Client: The target is [Ribosomal protein bS18]-alanine N-acetyltransferase from a Marinimicrobia bacterium.

Target sequence: MLSQYIYQNMNMSRLMIVRAENNHLKDIVNIEGHSFGKPWTYQSFSSEIMNEAGSNWVYVNNNQVKGYLFGWKIDFDYHINNIAVDVLERRKGIAGKMIDNIIFNLNIKNIFLEVSALNTEAIKLYQKIGFKESGVRLKYYHDRSDAILYQMKIK

Starting nanobody, numbered sequentially: QVQLQESGGGLVQAGGSLRLSCAVSGSIKIIKDMDWYRQAPGKQRELVASLAHNGDTNYADSVKGRFTITRDNAKNTVYLQMNSLKPEDTAVYYCHAFILASGGDGLFQDYWGQGTQVTVSS

Co-folded model of the target and the binder:
């Protein structure tokens, strides 16, 4: 009875989060274009789906992608390369749910990401989720903004 | 340790072509980005071409349409094909890569080659 309740709650989260496939790319590119000043291309997302280290996920509702998480699983570490949520679906915890999915399903010990120091909204989100600053790469981005390195240790 | 070694530089006439190579060796888990920079005497180092892990390329305006960056994953090697060379392309060219090395704390780090001279005569 209790394990069935727990399983049902976990399954609802997993049923809405699936592996990214080529049929998601139109929605992904649309969200990407509205989210970033220098968006990844369709070909770039397609290339990452083919990457051997790739562990890429989409949050889907009514056959529409509402968010995506692209990254690499290397040993017990997950490196976030791109994460976004549809503008109309923000503040619903979708980013956190996608991160929880990789923690639960992939036996991850650490999550790493890099974010522009200018992206204050993303930084707020990462700190709320439990990421801590682990370093800075000066003038890393093409717009010459610094990259702030974040790490979240699991357990 | 991880090392980057450039080759293919030299002297070439204006309008000519050169192909630079940069081989990455050592204990590598994964290569994220590979780039070419250049530095002319008395000037700051500038990005020439970048090749992101997802296949995205970017070029400096001064080389767009003339230079092409490519990668051979089997050889851990990045190339810069330089066509229609101009005297203004004369510089030391540096390979750069953002690499996760085997062993360590799981962080990507910057690695640089020693550079290769390209001289374009008019």
């Amino acid at each position: 009875m209790l394990s069935q309740y727990i399983y049902q709650n976990m399954n609802m989260s997993r049923l809405m989060i699936v592996r990214a496939e080529n049929n998601h790319l139109k929605d992904i590119v649309n969200i990407e274009g509205h989210s970033f000043g220098k968006p990844w291309t369709y070909q770039s997302f397609s290339s990452e789906i083919m990457n051997e280290a790739g562990s890429n996920w989409v949050y889907v509702n009514n056959n529409q992608v509402k968010g995506y998480l692209f990254g690499w699983k290397i040993d017990f570490d997950y490196h976030i390369n791109n994460i976004a949520v549809d503008v109309l679906e923000r503040r619903k915890g979708i980013a956190g749910k996608m991160i929880d999915n990789i923690i639960f399903n992939l036996n991850i010990k650490n999550i790493f990401l890099e974010v522009s120091a200018l992206n204050t909204e993303a930084i707020k989100l990462y700190q709320k989720i439990g990421f801590k600053e682990s370093g800075v790469r000066l003038k890393y981005y093409h717009d010459r903004s610094d990259a702030i390195l974040y790490q979240m240790k699991i357990k | 340790q991880v090392q980057l070694q450039e080759s293919g530089g030299g002297l070439v006439q204006a309008g000519g072509s050169l192909r630079l190579s940069c081989a990455v060796s050592g204990s590598i888990k994964i290569i994220k980005d590979m780039d070419w920079y250049r530095q002319a005497p008395g000037k700051q180092r500038e990005l020439v071409a970048s090749l992101a892990h997802n296949g995205d390329t970017n070029y400096a305006d001064s080389v767009k349409g003339r230079f092409t960056i490519t990668r051979d994953n089997a050889k851990n090697t990045v190339y810069l094909q330089m066509n229609s060379l101009k005297p203004e392309d004369t510089a030391v060219y540096y390979c750069h890569a953002f690499i996760l090395a085997s062993g360590g704390d799981g962080l990507f780090q910057d690695y640089w080659g020693q550079g290769t001279q390209v001289t374009v005569s008019s």

Consultant: Every structure and binding effect discussed here is a computational prediction, not a measurement.

Client: In the first trial, do the nanobody mutations D33E and N58D raise, lower or preserve binding?

Consultant: They raise predicted binding, and this variant becomes the incumbent. In CDR2, N58 hydrogen-bonds to target K38, while the negatively charged D58 forms a salt bridge with it. In CDR1, D33 hydrogen-bonds to target Y140, while E33 only grazes target R137. The new charge pair is a plausible cause, but neither mutation is tested alone.

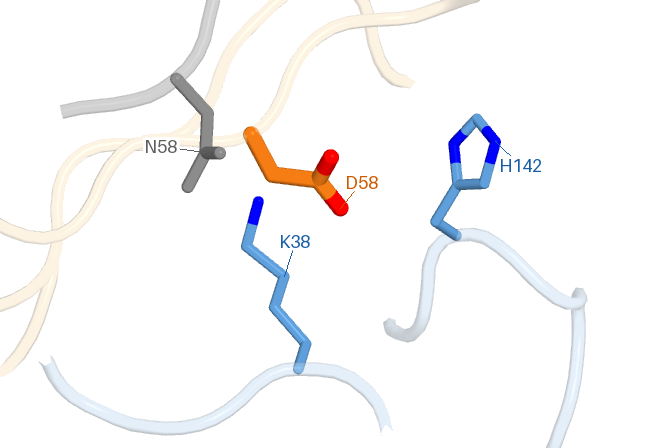
N58D beside target K38 and H142, with the old side chain gray, the new one orange and target residues blue. Each close-up shows one of several predicted models, with close polar atoms joined by dashes; the text goes by what most predictions agree on, which may be fewer bonds.

Client: How would you characterise the effect of Y59L in CDR2?

Consultant: Neutral: modelled binding is about the same, so the incumbent stays. Neither tyrosine nor leucine makes a lasting contact with the target here, which probably explains the indifference.

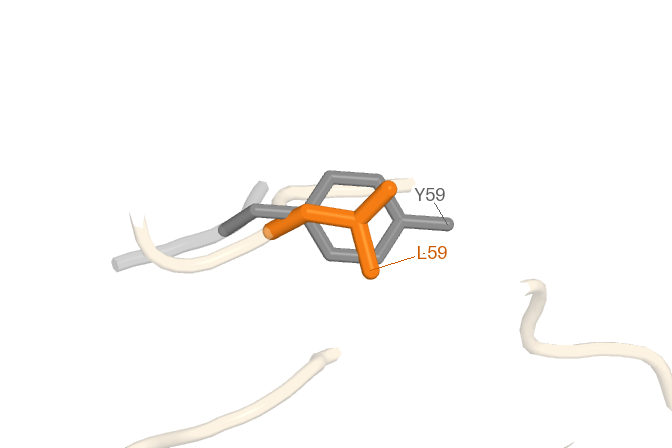
Y59L, with no target residue near enough to draw.

Client: Suppose I say F98Q, in CDR3, impairs recognition of the target. True?

Consultant: Not true; predicted recognition holds steady, and we keep F98. Its ring rests against target R137, whereas glutamine packs against and hydrogen-bonds to target Y140. The backbone of nanobody F108 also gains a hydrogen bond to R137. The new contacts seem to offset the lost one.

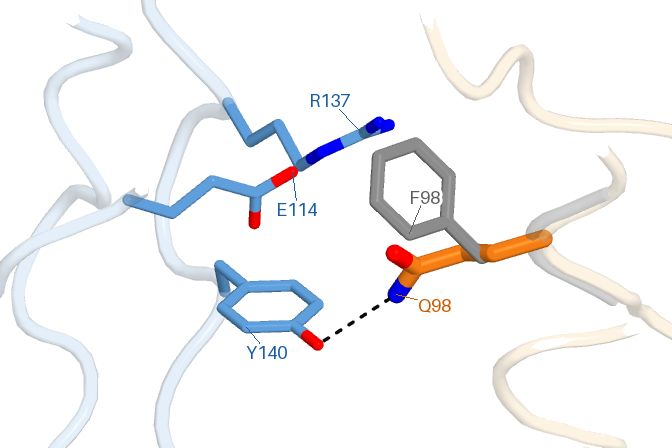
F98Q with target E114, R137 and Y140.

Client: Is N54D, in CDR2, tolerated without loss of affinity?

Consultant: No, predicted affinity falls sharply, and the incumbent stands. N54 nestles against target W40, S44 and E48, with a backbone hydrogen bond to S44. The aspartate variant has no reliable pose, so its contacts are unknown. One inference is that a negative charge sits badly beside the acidic E48.

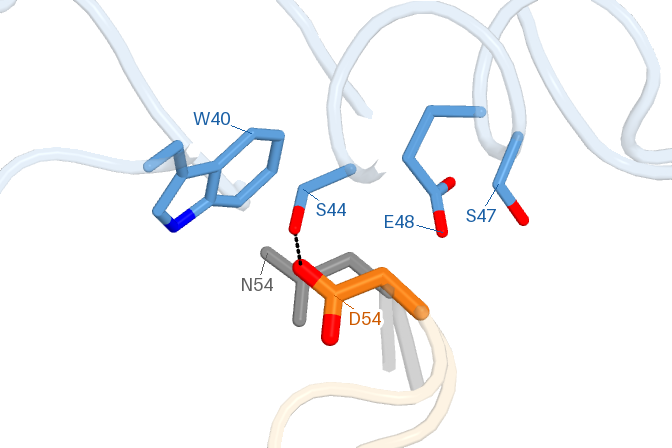
N54D with target W40, S44, S47 and E48.

Client: Could D110L, in CDR3, weaken the interaction?

Consultant: Yes, it is expected to weaken it, so D110 stays. The aspartate forms a salt bridge with target R137. Leucine instead leans on target Y140, and that hydrophobic contact apparently cannot replace the charge pair.

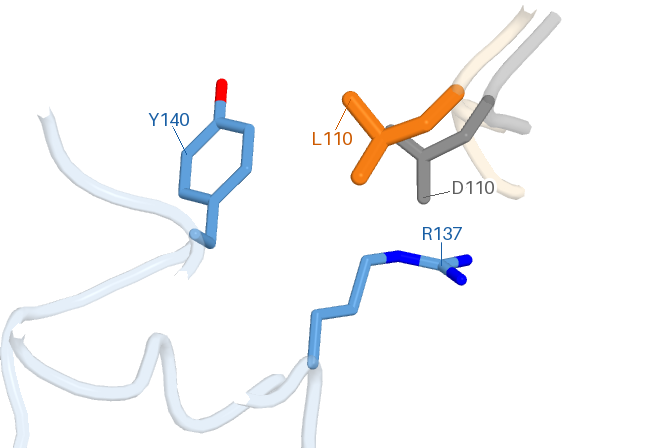
D110L with target R137 and Y140.

Client: If a variant with D56E and F108Y were built, would it beat the incumbent?

Consultant: Probably not; it is predicted to fall short, and neither mutation is kept. In CDR2, D56 hydrogen-bonds to target S44. The longer E56 keeps that bond, packs against S44 and adds hydrogen bonds to target T41, including its backbone. In CDR3, either ring at 108 lies against target W72 and H79. These contacts don't explain the decline, and either mutation could be responsible.

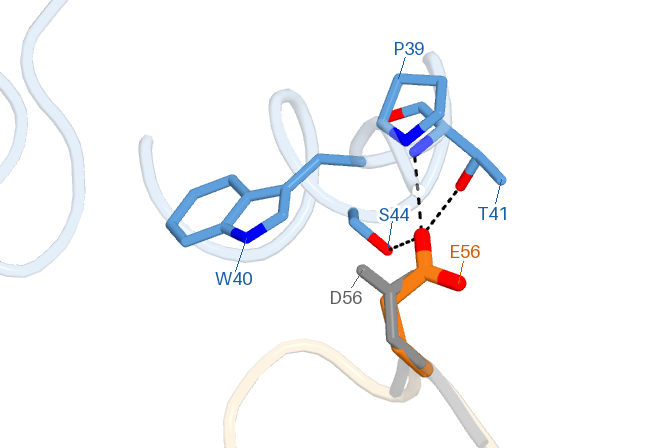
D56E with target P39, W40, T41 and S44.

Client: Do F98W and D110N together raise, lower or preserve binding?

Consultant: They lower computed binding, so the incumbent is unchanged. F98 packs against target R137, and the larger tryptophan covers both R137 and Y140. The backbone of nanobody F108 again picks up a hydrogen bond to R137. But the neutral N110 hardly reaches that arginine, and the salt bridge is gone. That loss is a likely cause, given D110L, though the tryptophan may share the blame.

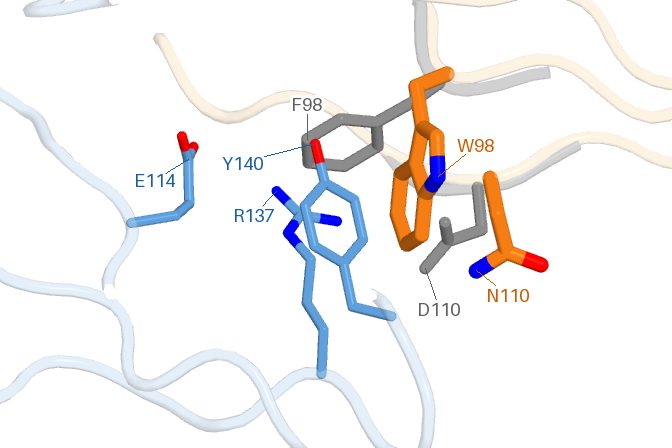
F98W and D110N with target E114, R137 and Y140.

Client: What is the effect of K32I in CDR1 combined with G106V in CDR3?

Consultant: Unfavourable: predicted binding suffers, and both are dropped. K32 lies against target W72 and forms a salt bridge with target E114, while G106 just brushes target D77, H79 and F112. The variant docks differently, with I32 against target D100 and F104, and V106 making a backbone hydrogen bond to target N105. Losing the lysine's charge or crowding the glycine's spot could each upset the original pose.

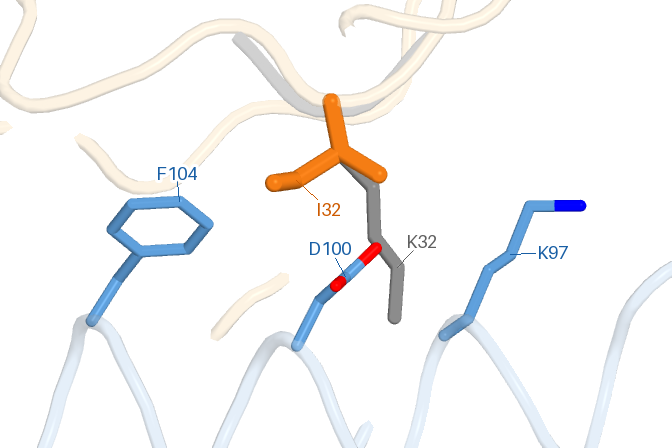
K32I, with the old nanobody overlaid on the new pose, near target K97, D100 and F104.

Client: Would it be true to say that I30M, in CDR1, impairs recognition?

Consultant: No; recognition is predicted to improve, and this variant becomes the incumbent. Both side chains pack against target W72 and I74, and nanobody E33 now also packs against target Y140. Methionine is longer and more flexible than the branched isoleucine, so it may fit this hydrophobic patch more closely.

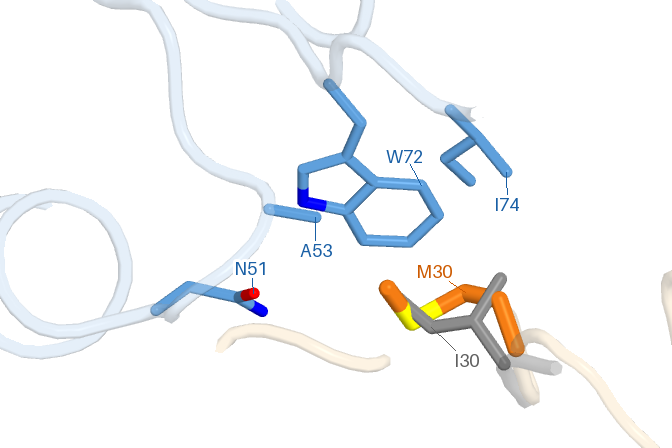
I30M with target N51, A53, W72 and I74.

Client: With M30 in place, is D110L tolerated without loss of affinity?

Consultant: No, modelled affinity drops, and D110 is retained. Leucine packs against target R137 and Y140 but gives up the salt bridge. Elsewhere, nanobody S50 gains a hydrogen bond to target H142 as D58 loses one, F98 gains packing on Y140 as E33 loses it, and the F108 backbone bonds to R137. The repeated decline suggests that R137 is best met with a negative charge from this position.

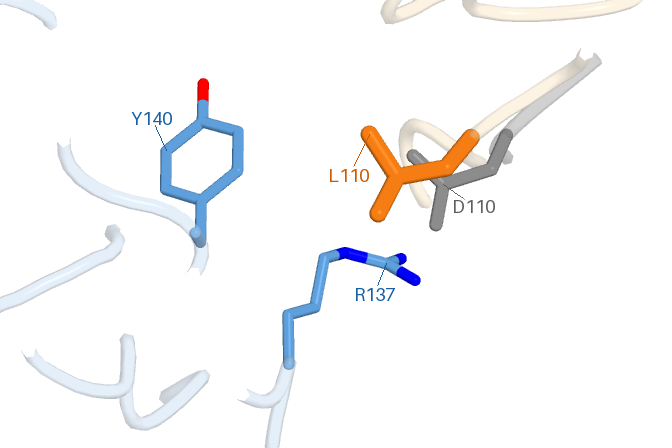
D110L with target R137 and Y140.

Client: Could H53F, in CDR2, weaken the interaction?

Consultant: Unlikely; predicted binding stays similar, and the incumbent keeps H53. Both rings fit among target W40, E48, W72 and N81, but only histidine hydrogen-bonds to E48. With phenylalanine, nanobody N54 also loses its packing on E48, and D56 its hydrogen bond to target S44. Ring packing may therefore matter more here than the polar bond.

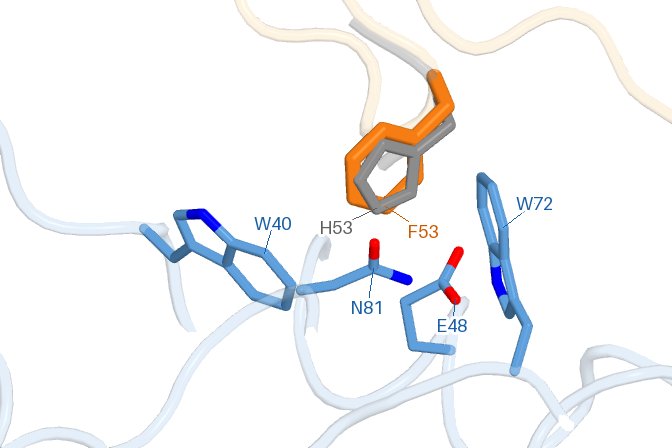
H53F with target W40, E48, W72 and N81.

Client: Assuming the F98Y variant were built, would it outdo the incumbent?

Consultant: Most likely yes, by the prediction, and it becomes the new incumbent. Phenylalanine here packs against target E114 and R137. Tyrosine keeps both contacts and adds a hydrogen bond to E114, although nanobody D58 loses touch with target H142. Glutamine earlier traded one contact for others and came out even; tyrosine probably gains by adding a polar bond while keeping the ring.

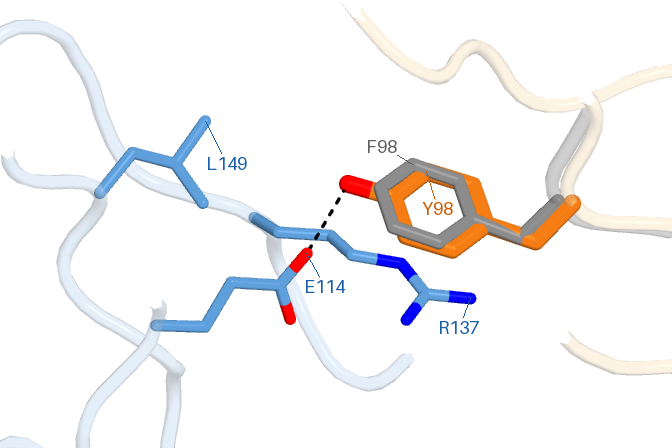
F98Y with target E114, R137 and L149.

Client: On this background, does N54D raise, lower or preserve binding?

Consultant: It lowers predicted binding, so N54 stays. This time there is a pose to read. D54 packs against and hydrogen-bonds to target S44, but lacks the asparagine's contacts with target W40 and E48. Nanobody H53 also loses its packing on target W40 and N81, and D56 its bond to S44. Repulsion from E48, unsettling the loop, would fit both N54D trials.

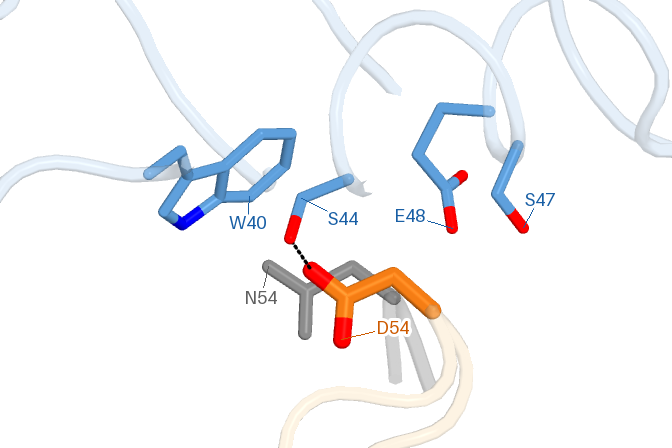
N54D with target W40, S44, S47 and E48.

Client: How would you characterise Y98E?

Consultant: Unfavourable: computed binding suffers, and Y98 is kept. Glutamate forms a salt bridge with target R137, and packs against and hydrogen-bonds to target Y140. However, it gives up the tyrosine's packing and hydrogen bond with target E114. A new salt bridge is no guarantee of a gain, perhaps because this one brings another negative charge near E114, and nanobody D110 already pairs with R137.

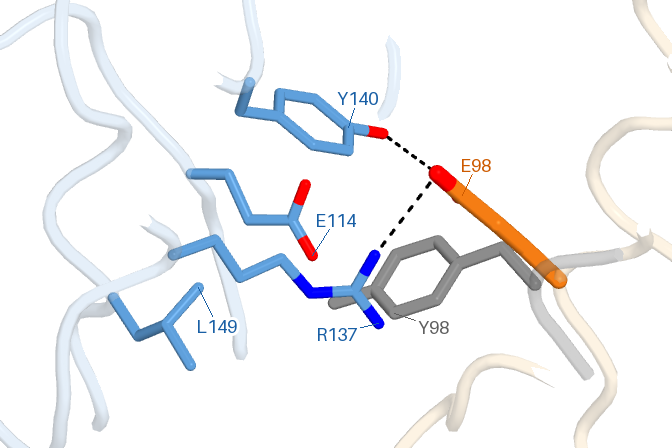
Y98E with target E114, R137, Y140 and L149.

Client: Suppose I say G106S impairs recognition. True?

Consultant: Not true; predicted recognition stays about level, and the incumbent keeps its glycine. G106 only skims target D77, H79 and F112, whereas serine hydrogen-bonds to D77 and packs against F112. There seems to be room for a small polar side chain, but its contacts bring no clear benefit.

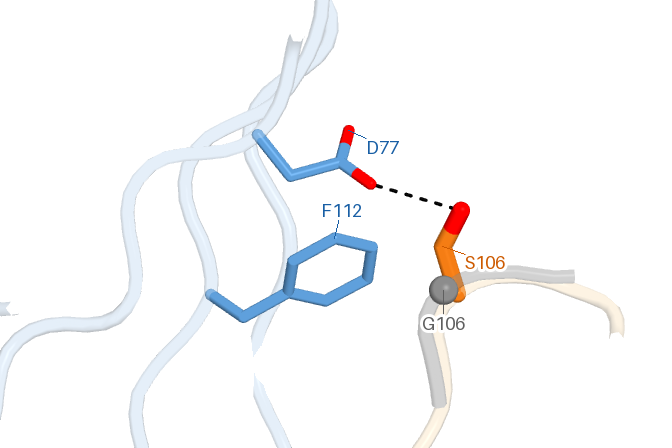
G106S with target D77 and F112.

Client: Which design is best overall?

Consultant: The one carrying I30M, D33E, N58D and F98Y. It is predicted to bind far better than the starting nanobody, and its interface is modelled with confidence.

Final sequence: QVQLQESGGGLVQAGGSLRLSCAVSGSIKMIKEMDWYRQAPGKQRELVASLAHNGDTDYADSVKGRFTITRDNAKNTVYLQMNSLKPEDTAVYYCHAYILASGGDGLFQDYWGQGTQVTVSS

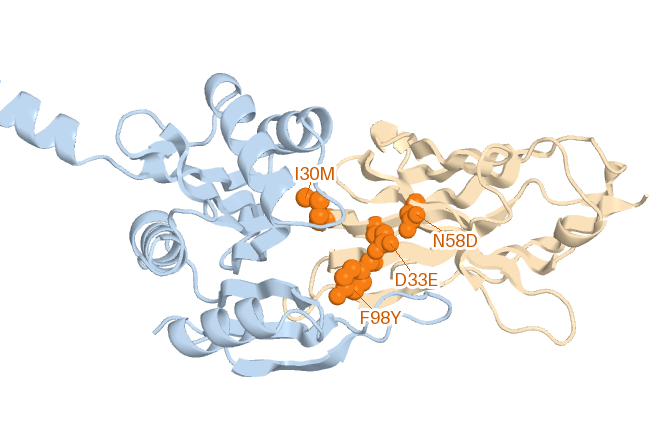
The final complex, with the target pale blue, the nanobody pale orange and the side chains that differ from the start as orange spheres.

Client: What does this target want from a binder?

Consultant: The predictions favour hydrophobic packing flanked by well-placed charges. Target W72 is central, met by nanobody M30, the chain of K32 and the rings of H53 and F108. Methionine is preferred to isoleucine at 30, while histidine and phenylalanine serve about equally at 53. Nanobody L100 and L107 cover target I74 and F112, and framework residues Y37, R45 and L47 rest against target Y141 and H142, though none of these five is varied.

Around that packing, the favoured design pairs nanobody K29 with target D75, D58 with target K38, and D110 with target R137. Nanobody position 98 does best with tyrosine, which both packs against and hydrogen-bonds to target E114. Position 54 prefers the neutral asparagine beside target E48, and positions 59 and 106 show some latitude.

The predictions argue against aspartate at 54, glutamate in place of Y98, and removing the charge at 110. They also disfavour K32I with G106V, and D56E with F108Y, although only as pairs. Extra contacts alone are a poor guide, since several variants gain them without any rise in predicted binding.